A minibinder against a bacterial plasmid stabilization protein

Our starting design was an 84-residue minibinder that lay with one of its strands paired against a strand of its target, a bacterial plasmid stabilization system protein.

The target sequence: MTNLNENINYTVVISIDAGEFFESASATLQKKLNRCFERLKINPRNHPNIKSLKGELSGYYRYRVGDYRVIYEINDDLKLVTIIFIAYRSKVYE

The starting binder: MPRERDRPRIILDDPPDPGEPTITVPVLIRDPPTPRPPVPVAITIPAMREGQTLRATVTIDGRVFRVTFRLSNGFIIVSIERIR

Predicted complex (target, then binder):
């Protein structure tokens, strides 16, 4: 984990569904997801792994973590990122 | 006055003592069968320990929500359920 930018601008909270996935993940995947969540605290929009979703998931974002996608929403008034769910890439339409 | 009863009322199951360390958690409360705008609520809770669960009851314009917080692996997991 790099600490080149420690300006935290957002609070990250995790929905129960995403939380259950996170808690059941392997230690290796948990470390990767942790890095994702820490990055989202800093800038939830501008990163090579981030894409704004379209279609049925319009208004949500995804962060790519290996074969998984972390789906989240942003509320700028609250400076809040909510992790909605985490799923294999084949379950997330891009 | 159309918003007199819109102010969120927040009751913690286990409120902090005076001077006890706290954290403030932003929550966006939705009521999805209706197209109401989500209501932002900042809930101040005691500082949590890993694995701890805390609950708040939030009342907004006669609607009652249970908000559950759990600290896990350094991150707060939030569950919101309308109960009335």
């Amino acid at each position: 984990m790099t600490n080149l930018n420690e300006n935290i601008n957002y609070t990250v909270v995790i929905s129960i569904d995403a939380g259950e996935f996170f808690e059941s993940a392997s230690a290796t995947l948990q470390k990767k997801l942790n890095r994702c969540f820490e990055r989202l605290k800093i800038n939830p929009r501008n990163h090579p792994n981030i894409k704004s979703l379209k279609g049925e998931l319009s208004g949500y974002y995804r962060y790519r973590v290996g074969d998984y996608r972390v789906i989240y929403e942003i509320n700028d008034d609250l400076k809040l990122v909510t992790i909605i769910f985490i799923a294999y890439r084949s379950k997330v339409y891009e | 006055m159309p918003r007199e009863r819109d102010r969120p009322r927040i009751i913690l199951d286990d409120p902090p003592d005076p001077g006890e360390p706290t954290i403030t958690v932003p929550v966006l409360i939705r009521d999805p069968p209706t197209p109401r705008p989500p209501v932002p609520v900042a809930i101040t809770i005691p500082a949590m320990r890993e694995g701890q669960t805390l609950r708040a009851t939030v009342t907004i314009d006669g609607r009652v929500f249970r908000v559950t917080f759990r600290l896990s692996n350094g991150f707060i997991i939030v569950s919101i359920e309308r109960i009335r």

Every structure and outcome here came from a model's prediction, and none from an experiment.

The binder's sixth strand made the pairing, with I76 and V78 hydrogen-bonded backbone to backbone with target I14. From that strand, F75 and I77 reached toward the target's helices, while binder R70, S72 and N73 met target F22 and E23. Elsewhere, binder P26, L28 and P40 gathered around target L78, and binder R30 formed a salt bridge with target E73. Each variant was made from, and compared with, the best design so far, which I'll call the working design.

The first variant was S72N/I76L/I77H. Binder S72 had hydrogen-bonded to target E23, I76 had paired with target I14, and I77 had rested against target I14, I16, G19 and E23. With these mutations, predicted binding went down sharply. The model could not place the binder reliably. A polar ring may have suited the largely nonpolar site of I77 poorly, though any of the mutations could have contributed.

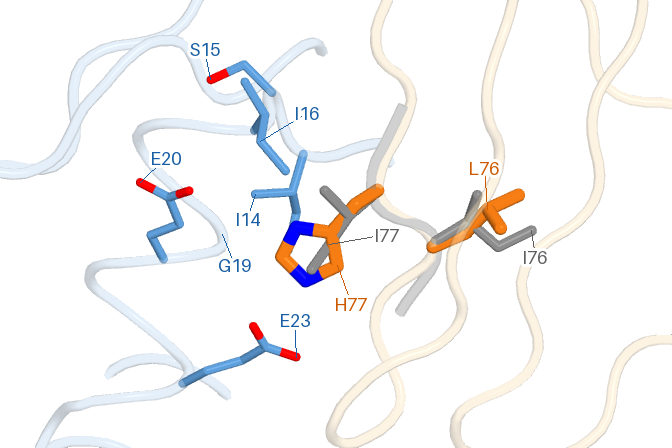
I77H and I76L, laid onto the working design's pose, with old side chains gray, new ones orange, and target residues including I14, I16 and E23 blue. In every panel, a dashed line is a polar contact in that particular model; a bond that most other predictions lack is treated as absent in the text.

In V27M/F75V/I77A, binder V27 had grazed target L78 and L80, F75 had lain against target I14, N34, F37 and E38, and I77 had sat beside it. Once these mutations were made, the predicted interaction was badly undermined. No dependable arrangement emerged. Shrinking neighboring side chains may have left a hollow, but their effects were not separated.

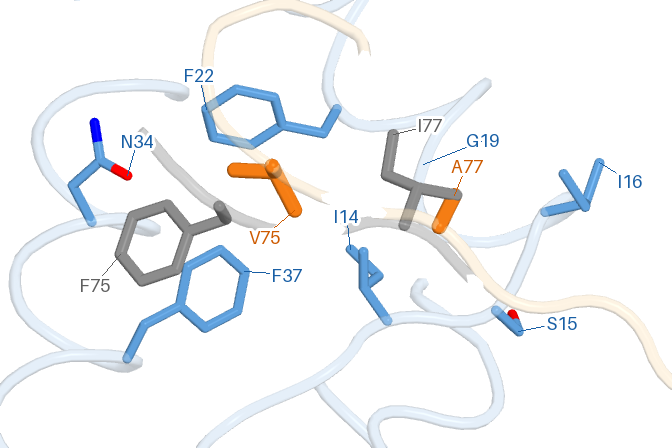
I77A and F75V near target I14, I16, F22 and F37.

V78D changed a binder valine that had covered target V13 while bonding to the backbone of target I14. Modeling suggested that the binder lost much of its affinity. Its position became uncertain, probably because aspartate is a poor strand former and brought a charge up against a nonpolar side chain.

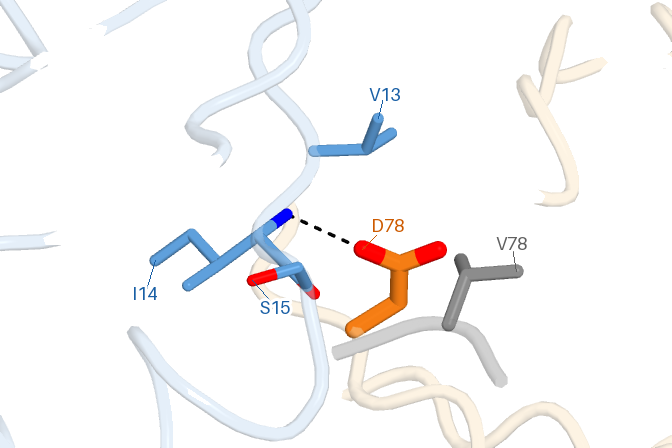
V78D beside target V13, I14 and S15.

Next came V25I/R30Y/S72N. Binder V25 had brushed target V13, R30 had paired with target E73, and S72 had bonded to target E23. With this set in place, predicted binding fell steeply, and no new contacts could be trusted. Tyrosine cannot replace arginine's charge, which offered one possible explanation among the combined changes.

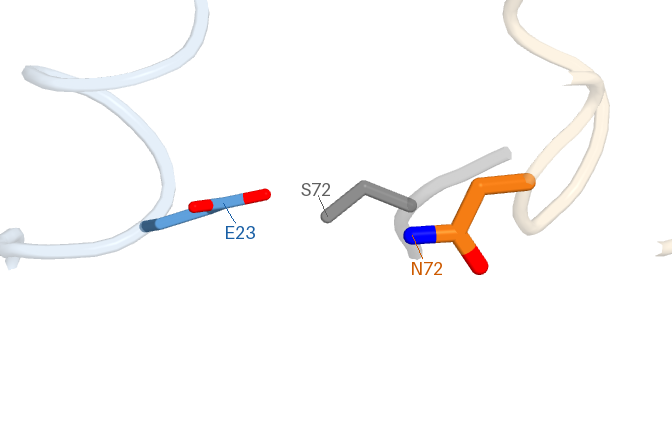
S72N beside target E23.

L28F replaced a binder leucine nestled among target N75, L78 and L80. Once it was made, the modeled interaction was severely weakened. The binder had no well-defined seat. Both residues are hydrophobic, so the likely trouble was shape, with a broad, rigid ring fitting poorly where a branched chain had been.

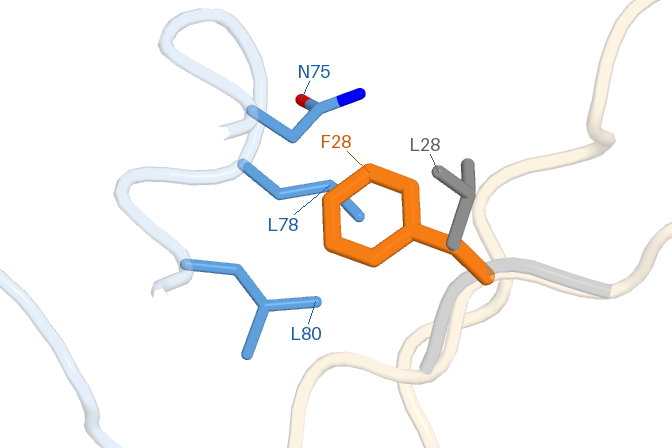
L28F, laid onto the working design's pose, near target N75, L78 and L80.

V27L/L28H/F75Y altered binder V27 and L28, both near target L78 and L80, along with the ring that had faced target F37. Modeling suggested a large loss of affinity and left the binding mode unresolved. Histidine and tyrosine each brought polar atoms to largely nonpolar contacts, a plausible cost that could not be assigned to either.

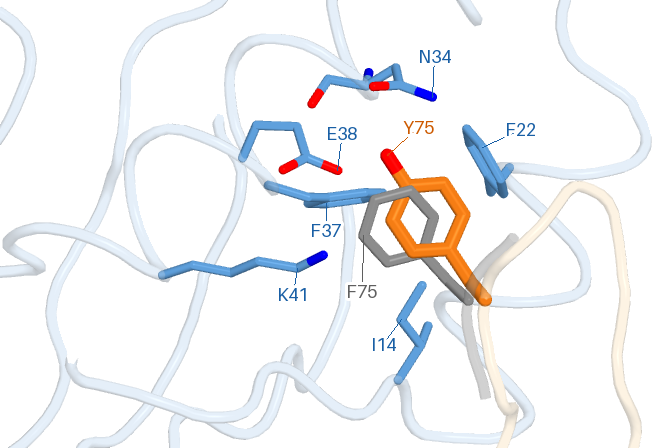
F75Y, overlaid on the working design's pose, near target F22, N34, F37 and E38.

In L28A/F75Y/I76E, binder L28 had touched the target's leucine pair, F75 its helical face, and I76 the backbone of its I14. When these were changed together, predicted binding dropped a long way. No convincing complex was found. Alanine may have been too short to reach the leucines, and glutamate may have unsettled the pairing strand.

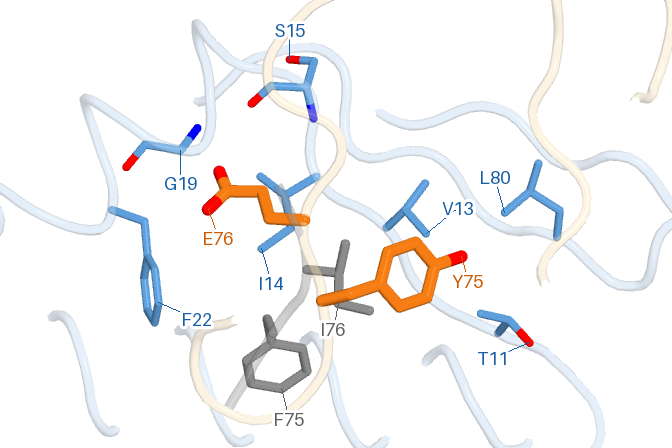
F75Y and I76E, overlaid on the working design's pose, near target V13, I14 and F22.

P26Q replaced a binder proline that had leaned on target T11, L78 and L80. Once it was made, the predicted interaction was plainly weakened. Glutamine kept only target L80, and binder V78 lost its side-chain contact with target V13. The compact proline ring probably fitted this patch better than a flexible, polar chain.

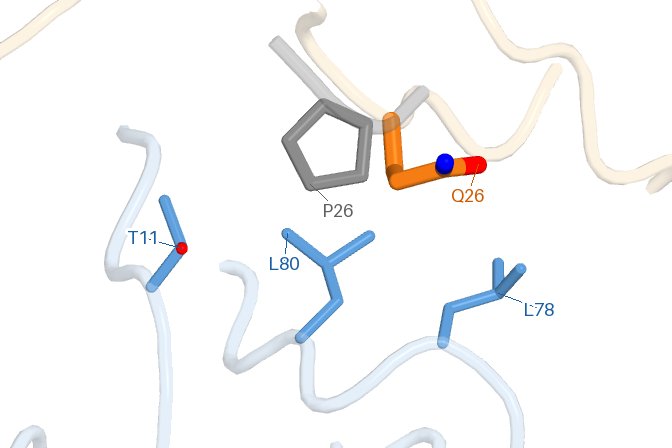
P26Q beside target T11, L78 and L80.

R30P/R70K/F75L changed the binder arginines that had formed salt bridges with target E73 and E23, plus the ring against target F37. Modeling suggested that the binder lost a great deal of affinity. Without a reliable structure, the cause stayed open, although proline both removes a charge and constrains the backbone.

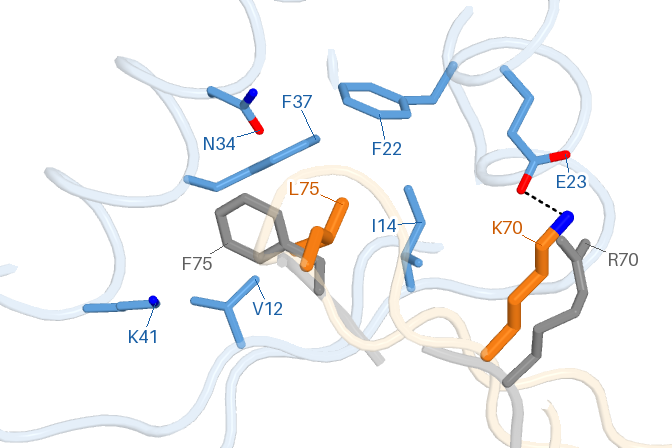
F75L and R70K near target F22, E23 and F37.

I77R was a single mutation of the binder isoleucine lying on target I14, I16, G19 and E23. With arginine there, predicted binding went far down. The model settled on no clear placement. Any attraction to target E23 apparently failed to repay the loss of a snug hydrophobic contact.

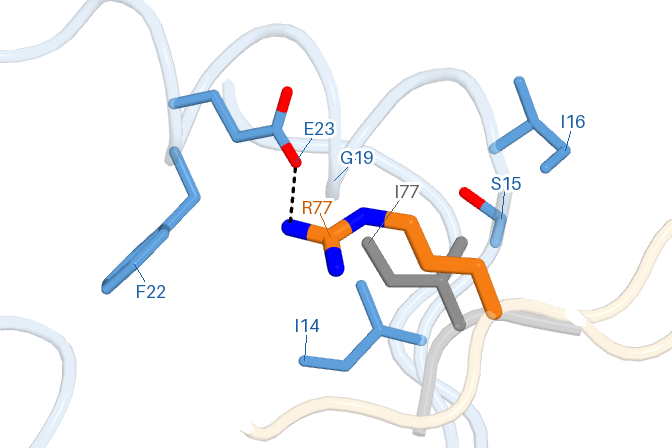
I77R among target I14, I16, G19 and E23.

In P26D/F75N/I77H, binder P26 had touched target T11 and the leucine pair, while F75 and I77 had both met target I14. Once these mutations were made, the computed interaction was greatly undermined, with no trustworthy geometry. Polar groups at binder positions 26 and 77 could have explained this, and the variant said little about F75N itself.

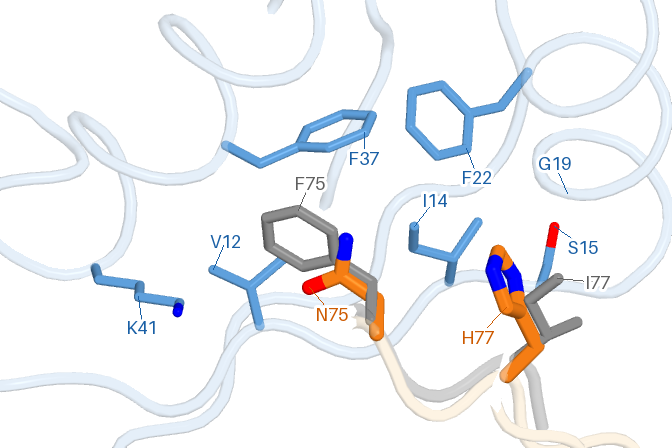
F75N and I77H, laid onto the working design's pose, near target I14, G19, F22 and F37.

I77K put lysine where the binder's isoleucine had covered target I14, I16 and G19. Modeling suggested that affinity fell heavily, and the binder's location was again unclear. As with arginine, a long, charged chain seemed ill suited to the close approach that a target glycine allows.

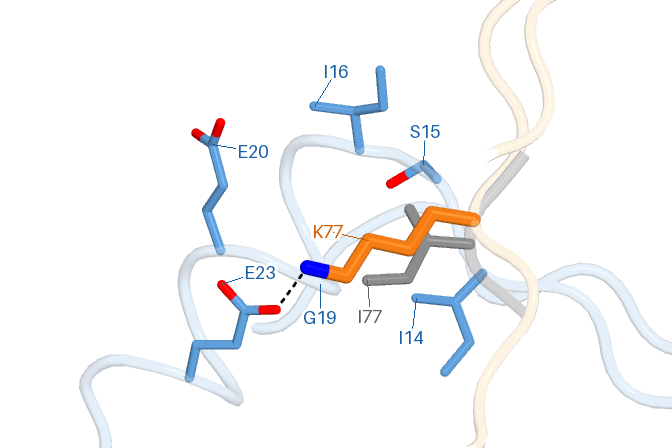
I77K among target I14, I16, G19 and E23.

I77E brought the opposite charge to that binder position, where isoleucine had also touched target E23. With glutamate there, predicted binding dropped sharply. No credible placement resulted. Repulsion from target E23 may have contributed, but since both charges fared badly, lost hydrophobic packing was the simpler inference.

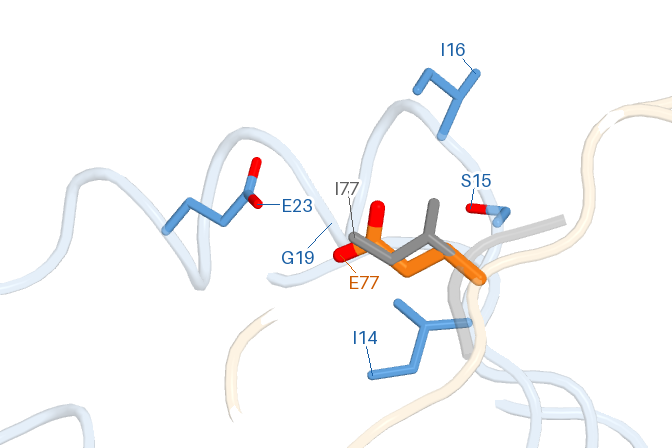
I77E, overlaid on the working design's pose, near target I14, I16, G19 and E23.

N73L changed a binder loop residue that had rested on target F22. Once it was made, the predicted interaction was greatly strengthened. Leucine kept target F22 and reached target Q30, while binder F75 gained contacts with target V12 and F22. A nonpolar side chain probably covered the aromatic ring better than an amide, which is costly to pull out of water. This variant replaced the starting binder as the working design.

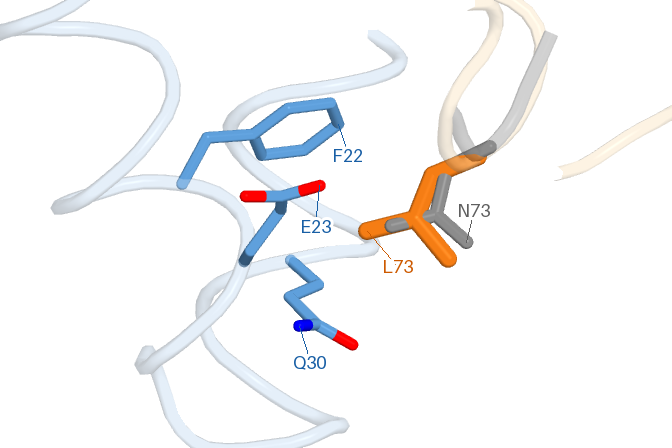
N73L beside target F22, E23 and Q30.

On that background came L73A/F75M/S79D. Binder L73 had touched target F22 and Q30, F75 had spanned target V12, I14, F22, N34, F37, E38 and K41, and S79 had skimmed target I16. Modeling suggested a large loss of affinity. Alanine kept target F22 and made a backbone hydrogen bond to target N34, but lost Q30. Methionine gave up target N34, E38 and K41, aspartate lay against target I16, and binder I77 left target I14. Thinner packing over the helices was a plausible cause, though the new charge may also have mattered.

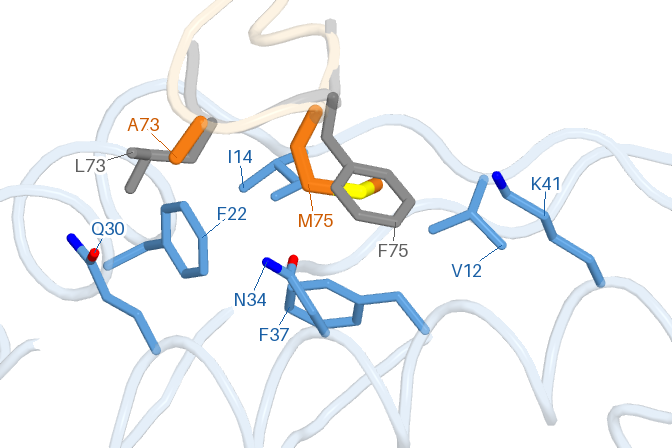
F75M and L73A near target F22, Q30, N34 and F37.

P40M replaced a proline in the binder's third strand that had sat against target L78. With methionine there, predicted binding fell markedly. The new side chain still touched that leucine, but binder P26 lost target T11 and binder L28 lost target L78. The longer chain may have nudged its neighbors away, or the proline may have held the local backbone in shape.

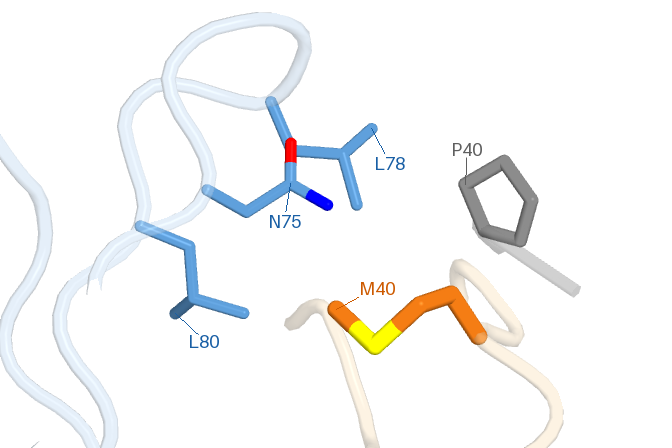
P40M near target N75, L78 and L80.

V78G removed the binder side chain that had covered target V13. Once it was gone, the modeled interaction was weakened. Glycine kept the backbone bond to target I14 but lost V13; binder L73 picked up target E23, and binder F75 lost target V12. Strand pairing alone seemed to be worth less than pairing backed by a nonpolar, strand-favoring side chain.

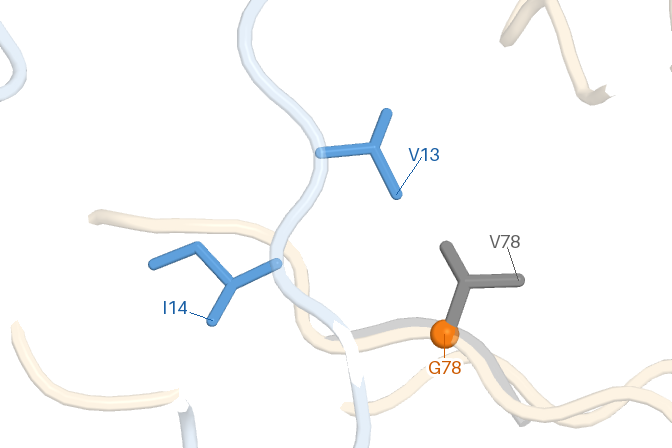
V78G beside target V13 and I14.

In D17S/L54R/S79G, binder D17 and L54 had made no lasting contact with the target, and S79 had only brushed target I16. Modeling suggested that the binder gained affinity. Binder S17 and R54 likewise made no lasting contact, and G79 still grazed target I16. Binder L73 gained target E23, while F75 lost target V12. These contacts did not explain the gain, and no single mutation could be credited. All three joined the working design.

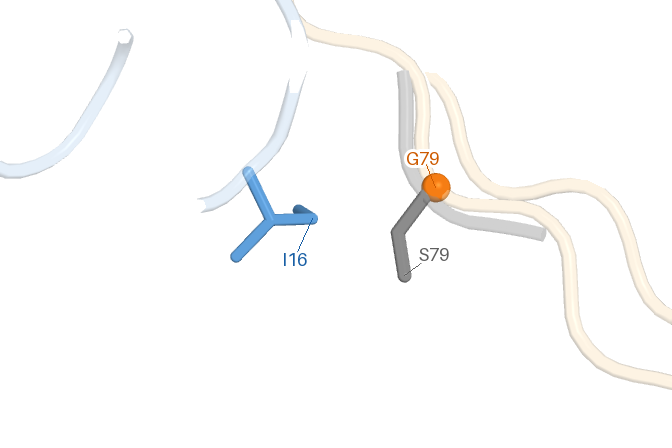
S79G beside target I16.

F75N replaced the binder ring lying among target I14, F22, N34, F37, E38 and K41. With asparagine there, predicted binding stayed about the same. The smaller residue still touched target I14 and F37 and hydrogen-bonded to target N34, while binder L73 lost target E23. The new bond may have offset the lost packing. The working design kept its phenylalanine.

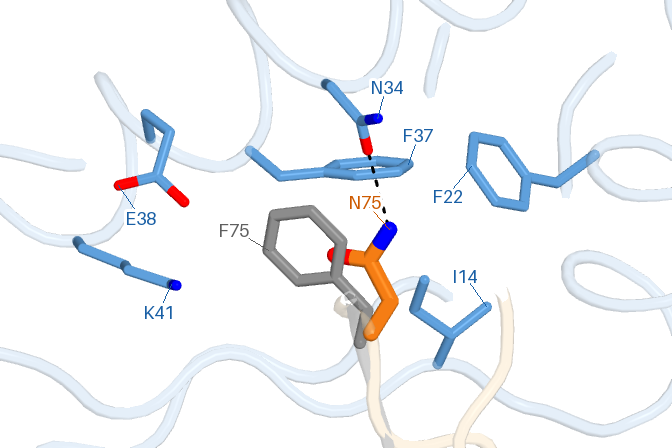
F75N among target I14, F22, N34 and F37.

The best design overall therefore carried D17S/L54R/N73L/S79G. It was predicted to bind far better than the start, and its interface was modeled with confidence.

Its sequence: MPRERDRPRIILDDPPSPGEPTITVPVLIRDPPTPRPPVPVAITIPAMREGQTRRATVTIDGRVFRVTFRLSLGFIIVGIERIR

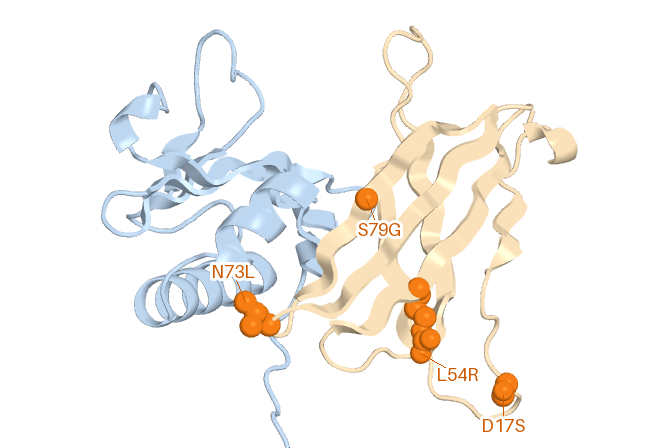
The whole final complex, with the target pale blue, the binder pale orange, and side chains that differ from the start as orange spheres.

So what did this target want from a binder? The predictions favored a strand paired with target I14 through binder positions 76 and 78, with valine at 78 covering target V13 and isoleucine at 77 lying over target I14, I16 and G19. They disfavored either charge at 77, and aspartate or glycine at 78. Against target F22, they strongly preferred leucine to asparagine at binder position 73. Binder position 75 accepted either a broadly packing phenylalanine or, in the final background, a hydrogen-bonding asparagine.

Around target L78 and L80, the predictions favored the compact, nonpolar set of binder P26, L28 and P40, where a longer or bulkier replacement was costly each time. Binder R30, R70 and S72 kept their polar links to target E73 and E23, but were only ever changed alongside other residues, so their individual worth remained uncertain. Above all, the predictions favored closely fitted hydrophobic side chains on either side of the paired strand.